Position notes: a minibinder against an archaeal MoaD/ThiS family protein

The target is a MoaD/ThiS family protein from Candidatus Poseidoniales, and the chain used here may be one domain of it. Proteins of this family are small sulfur carriers that typically end in a flexible Gly-Gly tail.

Target sequence: MRTAECVDKLPLQSINMNDGEPHSIIVLTFGPLAEKLGWKRKEHLIRQNTSISDVVESIGLTLNQQKGLLFAVNGSQCKSDVKLQPGDELALLPPVSGG

The site has three parts. A greasy patch is built from target L28, L70, A72, A91 and L93, with E89 at its edge. Beside it lies a loop region with F30, G31 and P32, and the positively charged K40 nearby. The third part is the C-terminal stretch from P94 to G99. The binder is a 91-residue minibinder.

Starting binder sequence: SREDLEELLSLAERLSKASEKLRRQYENFKKHYKDVVAFYADDNGFYAELKNGNKVPIVGPEPKGEPYPMDIEDFVKVVRYQFSGILKELQ

Predicted starting complex, target first:
Amino acid sequence: MRTAECVDKLPLQSINMNDGEPHSIIVLTFGPLAEKLGWKRKEHLIRQNTSISDVVESIGLTLNQQKGLLFAVNGSQCKSDVKLQPGDELALLPPVSGG
Amino acid sequence: SREDLEELLSLAERLSKASEKLRRQYENFKKHYKDVVAFYADDNGFYAELKNGNKVPIVGPEPKGEPYPMDIEDFVKVVRYQFSGILKELQ
């Protein structure tokens, strides 16, 4: 599947999880999405094996808001099925078709 | 801020090595960057608006679609992240 389609995303080698201990990422939003949500940066709690799509669902984006949305983890564009690690920065990028 | 604009110019310069089209876009943007008053993106690319109202492409494909404005801090991040793969290859 497309779990490793980030340009430099690696397997989850650094998971050292206590299952009861929450971990967090930083979510960044831009453009119309940020305006609609009312925030541009937010700390978001995750558990082990949380994907980008899980976070998008947790944030509560409408289907329309999700359409064409692009993602970057730690500055590298990724697919929505990529798994997140504690300390990751997830950017929800406005859709711009690539060249 | 001026620091963000200089970072954007640096990103555009790095991207300019990817194609002749991007090189021309960079050279044109470099010529006019001090006159930039606003930044926009659309489904196709990234643009600057000049004091005279003209829009110039910065990076990416030719403009298409409905532009939306962005402040420069956000604009720089979006450009950097959107083109992260190309920027890695170009160093």

In the starting design, binder helix 3 covers the greasy patch with V78 and Y81, while D74 and D71 form salt bridges with target K40. Binder D43 pairs with target S97 through the backbone, and F46 sits against target V96. Both the structures and the rankings on this page are computed; no binding measurement backs them. Each variant is compared with the current lead, the best design so far.

The first variant carries F46->V. F46 is on a binder strand, where its ring rests against target V96. Against the current lead, the F46->V variant is predicted to lose on affinity, by a plain margin, and the lead stays as it is. The model doesn't place this variant reliably, so its new contacts can't be read. A likely reason is that valine is smaller than phenylalanine and offers V96 less surface.

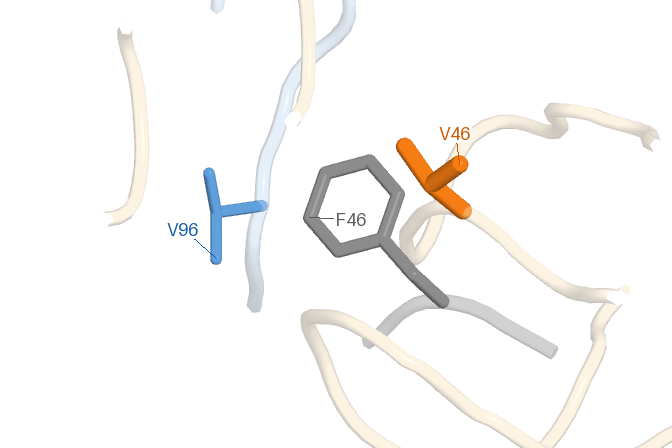
F46->V in close-up, with the old side chain in gray, the new one in orange and target V96 in blue. Throughout, dashed lines are the polar contacts of just the one model drawn; the description keeps to bonds found in a majority of the models.

The next variant is V56->I, on binder strand 3. V56 has no steady contact with the target. V56->I in the binder: likely a better binder than the current lead, by a plain margin, so I56 is carried forward. The isoleucine doesn't reach the target either, so the contacts don't explain the gain. The extra bulk may help the binder's own packing.

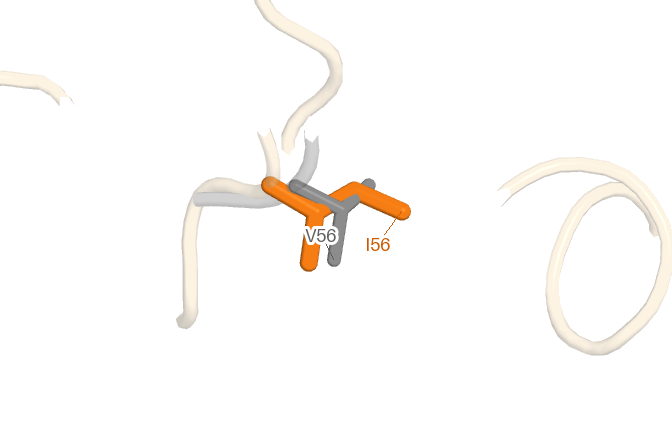
V56->I in close-up, with no target residue near enough to be drawn.

Three mutations come together in G45->Y, D74->W and K77->F. G45 only grazes target V96. D74 lies against target F30 and forms a salt bridge with target K40, and K77 also rests on F30. With these three, the binder is predicted to hold the target much less firmly, and the lead is unchanged. The variant has no reliable pose, and the three effects can't be separated. Tryptophan can't replace the charge that D74 offers K40, which may be part of the loss.

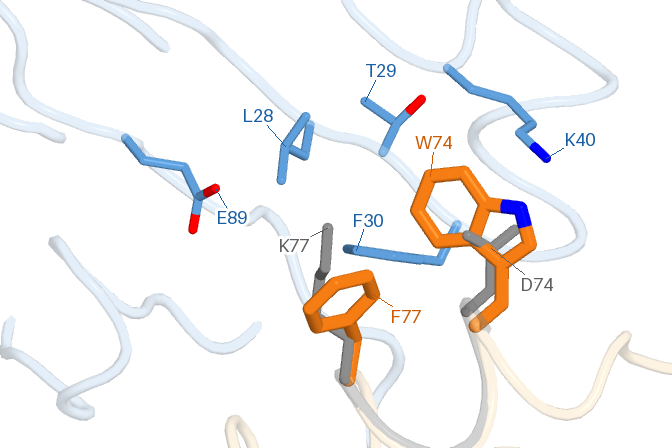
D74->W and K77->F, laid onto the earlier design's pose, with target L28, T29, F30, K40 and E89.

Another triple combines D43->G, V59->A and M70->Y. D43 pairs with target S97 through the backbone, V59 lightly touches target G98, and M70 lightly touches target G31. Against the current lead, this variant is predicted to lose on affinity by a wide margin, and it isn't kept. G43 keeps its backbone pairing and Y70 now covers F30 and G31, but A59 loses its touch on G98. Elsewhere, the N44 backbone pairing with G98 goes, as do Y68's contact with P94 and V78's with L93. The combination alone doesn't show which mutation is responsible.

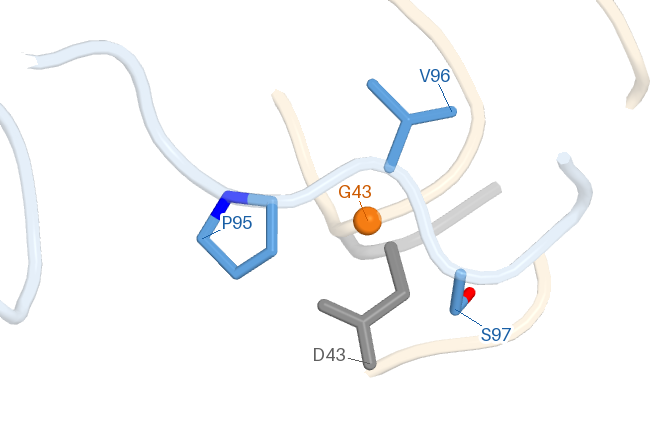
D43->G in close-up, with target P95, V96 and S97.

V59->A is also tried alone, again removing a side chain that lightly touches target G98. V59->A in the binder: likely a far poorer binder than the current lead, which stays in place. A59 has no steady contact with the target. The smaller side chain probably leaves a gap, though so slight a contact hardly accounts for so large a drop. This mutation may therefore explain much of the previous variant's loss.

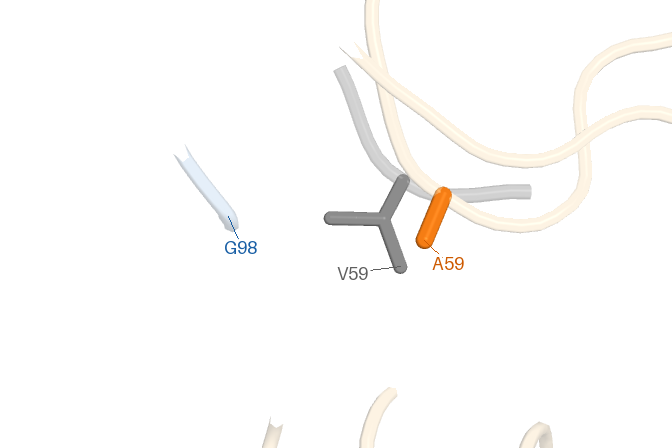
V59->A in close-up, with target G98.

The next set is D43->N, Y81->I and Q82->E. D43 has its backbone pairing with target S97. Y81 lies over target A72, G75, A91 and L93 and hydrogen-bonds to E89. Q82 rests on target L70, and its side chain hydrogen-bonds to the backbone of V96. With these mutations, the binder is predicted to hold the target far less firmly, and the lead stands. The pose is unreliable and the blame can't be divided. Isoleucine has no hydroxyl with which to keep the bond to E89, which is one plausible cost.

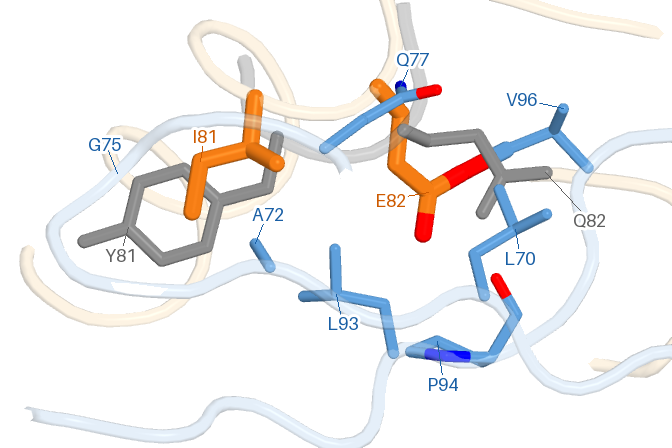
Y81->I and Q82->E in close-up, with target L70, A72, G75, Q77, L93, P94 and V96.

Q82->T changes that helix 3 position by itself, replacing the glutamine that contacts target L70 and the backbone of V96. Against the current lead, the Q82->T variant is predicted to win on affinity by a wide margin, and T82 is carried forward. Yet the threonine makes only light contact with target L70, Q77 and L93, and the hydrogen bond is gone. The contacts don't explain the gain. A smaller, less polar side chain may simply suit this greasy surroundings better.

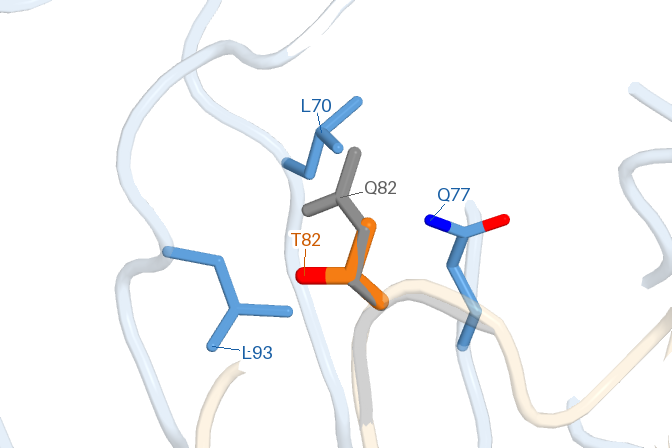
Q82->T, with the old binder laid onto the new pose, and target L70, Q77 and L93.

K21->R, Q25->N and D43->E are made together. K21 grazes target G98, Q25 has no steady contact, and D43 pairs with the S97 backbone. K21->R, Q25->N and D43->E in the binder: likely a better binder than the current lead, by a plain margin, and all three are carried forward. R21 now rests on target G99, and E43 keeps the backbone pairing with S97 and adds a second backbone hydrogen bond to it. Arginine's longer reach may help at the tail, but the gain belongs to the set, not to any one member.

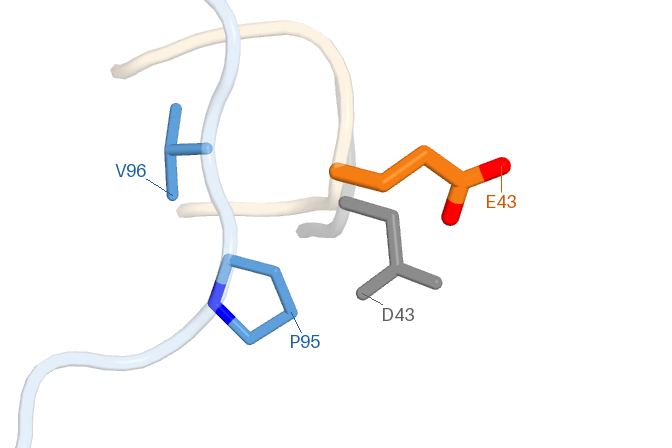
D43->E in close-up, with target P95 and V96.

Y33->A, V36->A and F46->L follow. Neither Y33 nor V36 steadily touches the target, while F46 covers V96. With these three, the binder is predicted to hold the target far less firmly, and none is kept. L46 still covers V96, but V78 loses L93 and Y81 loses its packing on E89. Trimming two large side chains to alanine may disturb the binder's own packing, though the set doesn't isolate a cause.

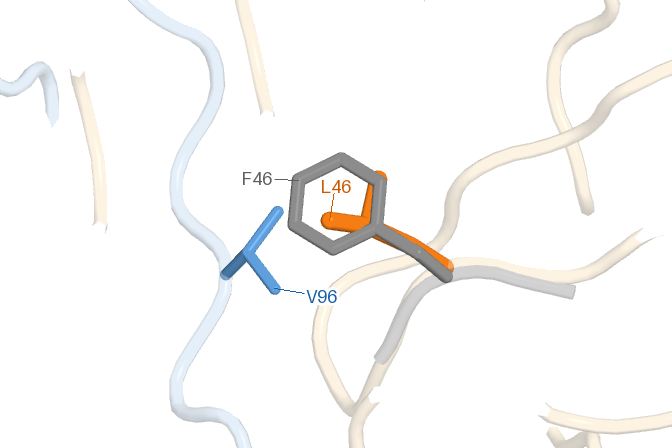
F46->L in close-up, with target V96.

S84->E changes a helix 3 serine whose side chain hydrogen-bonds to the backbone of target Q77. Against the current lead, the S84->E variant is predicted to lose on affinity by a wide margin, and the lead remains. E84 has no steady contact, and Y81 loses its packing on E89. New contacts from M70 to F30, T82 to L93 and binder E89 to S97 don't make up for this. The longer, charged side chain probably fits poorly where a small polar one sat.

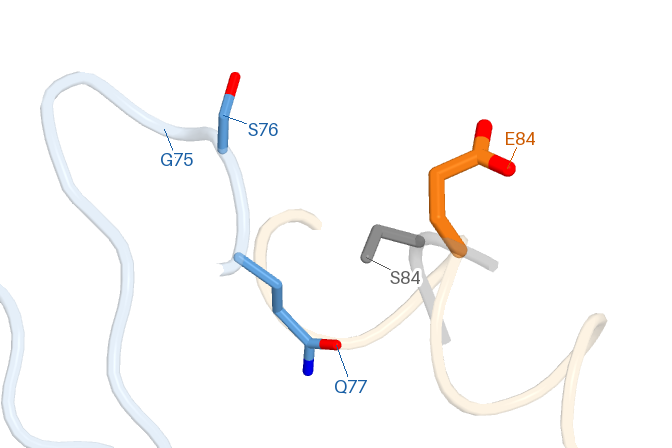
S84->E in close-up, with target G75, S76 and Q77.

V78->R replaces a helix 3 valine that nestles among target F30, L93 and P94. V78->R in the binder: likely a far poorer binder than the current lead, so V78 stays. The model gives no trustworthy pose. The likely reason is plain: a charged side chain is a poor match for greasy neighbors.

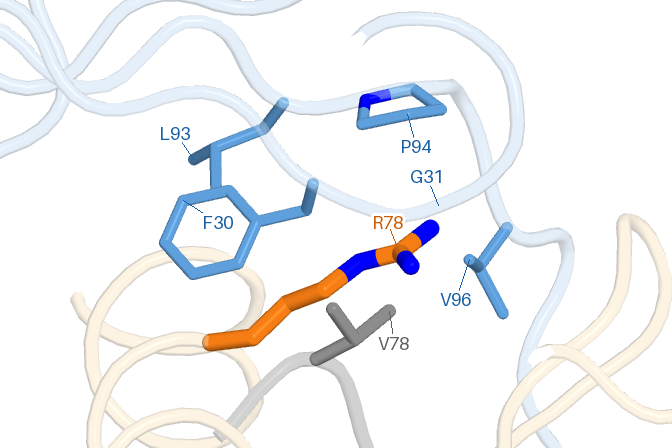
V78->R in close-up, with target F30, G31, L93, P94 and V96.

F83->V trims a helix 3 phenylalanine that lightly touches target S97 and G98. With F83->V, the binder is predicted to hold the target less firmly, by a plain margin, and the lead is kept. V83 no longer reaches the target. S84 loses its hydrogen bond to Q77 and Y81 its packing on E89, despite new contacts from M70 to F30, K77 to L28 and the Y81 backbone to Q77. Valine's smaller size is the likely cause.

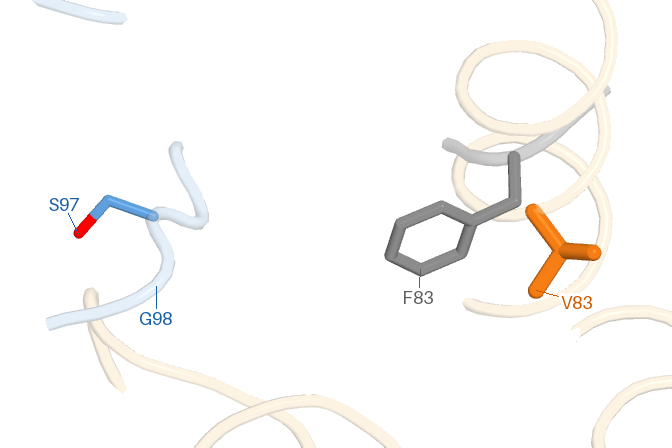
F83->V in close-up, with target S97 and G98.

R21->N, F46->L and M70->P are combined next. R21 rests on target G99, F46 on V96, and M70 lightly touches G31 and P94. Against the current lead, this variant is predicted to lose on affinity by a wide margin, and it is set aside. N21 only grazes G98 and G99, L46 still covers V96, and P70 has no steady contact. V59 gains V96, but E43 and N44 lose their backbone bonds to S97 and G98. Asparagine is shorter than arginine, which may weaken the hold on the tail, but the three mutations can't be told apart.

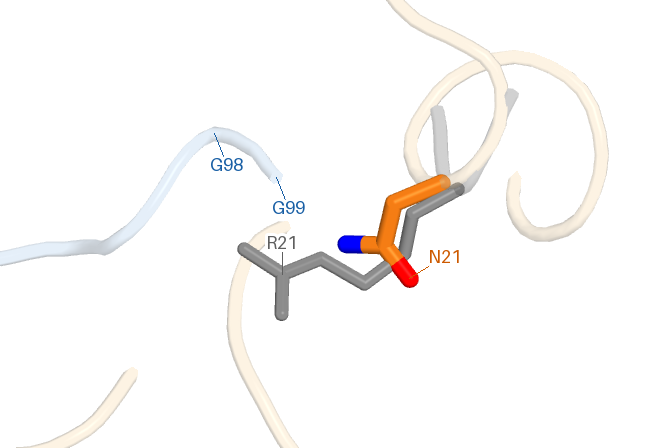
R21->N, with the old binder laid onto the new pose, and target G98 and G99.

G45->R puts a long, charged side chain where glycine only grazes target V96. G45->R in the binder: likely a far poorer binder than the current lead, which is unchanged. R45 finds no steady contact, and the backbone bonds of E43 to S97 and N44 to G98 disappear, although T82 now reaches V96. A charge beside V96 is probably unwelcome.

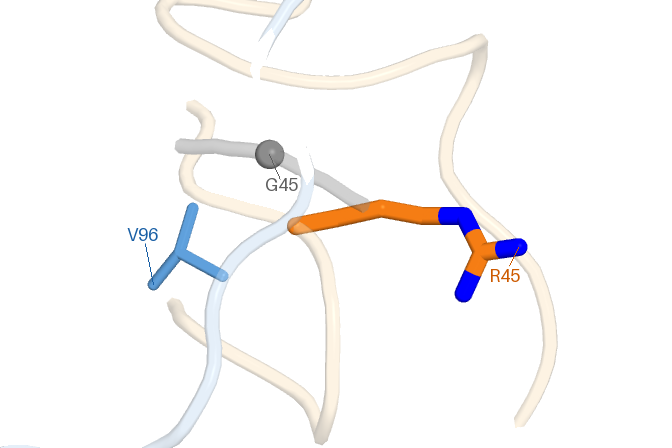
G45->R in close-up, with target V96.

F46->R returns to the aromatic residue that covers target V96. With F46->R, the binder is predicted to hold the target less firmly, by a plain margin, and F46 stays. R46 still lies on V96 and even hydrogen-bonds to the backbone of P94 and P95, and L22 gains G99. However, E43 loses one of its backbone bonds to S97, and V78 loses L93. The new bonds apparently don't repay the exchange of a greasy ring for a charge.

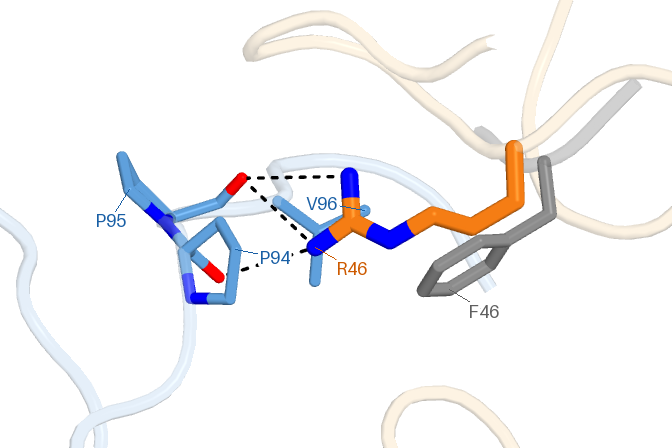
F46->R in close-up, with target P94, P95 and V96.

G45->M places a long but uncharged side chain at the glycine that grazes target V96. Against the current lead, the G45->M variant is predicted to tie on affinity, so it doesn't replace the lead. M45 also only grazes V96. N44 gains a hydrogen bond to S97, M70 reaches F30 and the T82 backbone bonds to Q77, while E43 loses one backbone bond to S97. These changes may roughly cancel out.

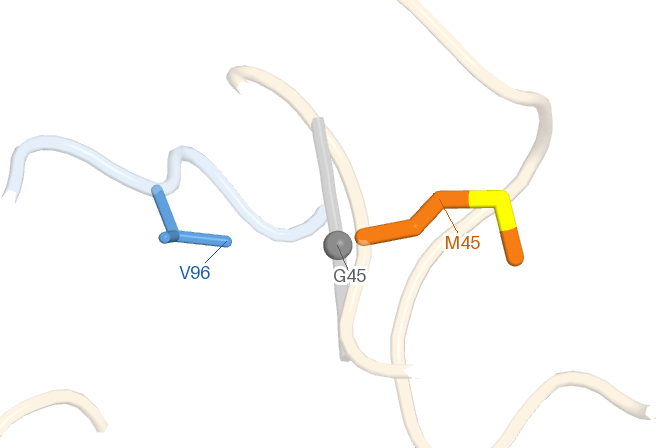
G45->M in close-up, with target V96.

The overall best is therefore the lead carrying K21->R, Q25->N, D43->E, V56->I and Q82->T, predicted to be a far better binder than the starting design.

Final binder sequence: SREDLEELLSLAERLSKASERLRRNYENFKKHYKDVVAFYADENGFYAELKNGNKIPIVGPEPKGEPYPMDIEDFVKVVRYTFSGILKELQ

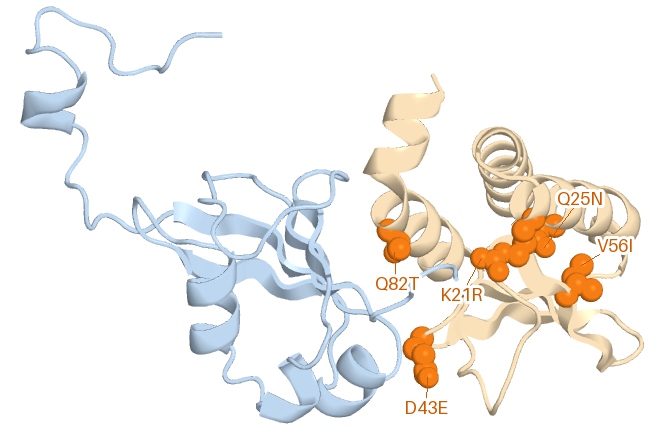
The whole final complex, with the target in pale blue, the binder in pale orange and the side chains that differ from the start as orange spheres.

For this target, the predictions favor a binder helix with a greasy face. V78 fits among target F30, L93 and P94, and an arginine there is heavily penalized. Y81 covers the patch around A72 and L93 and bonds to E89; its one replacement came in a set, so its own weight is unproven. Position 82 favors a small threonine over glutamine, and S84 favors a small polar side chain that can bond to the Q77 backbone. D71 and D74 supply negative charge for K40, though only D74 was varied, and never alone.

Along the target's C-terminal stretch, position 46 favors a large aromatic ring against V96, since both valine and arginine rank lower there. Position 45 tolerates methionine but not arginine. Residues 43 and 44 serve through their backbones, so changes that disturb that pairing with S97 and G98 look risky. V59 and F83 touch the target only lightly, yet both are predicted to be worth keeping at full size. Arginine at 21 looks useful near G99, but it was only tested in combinations.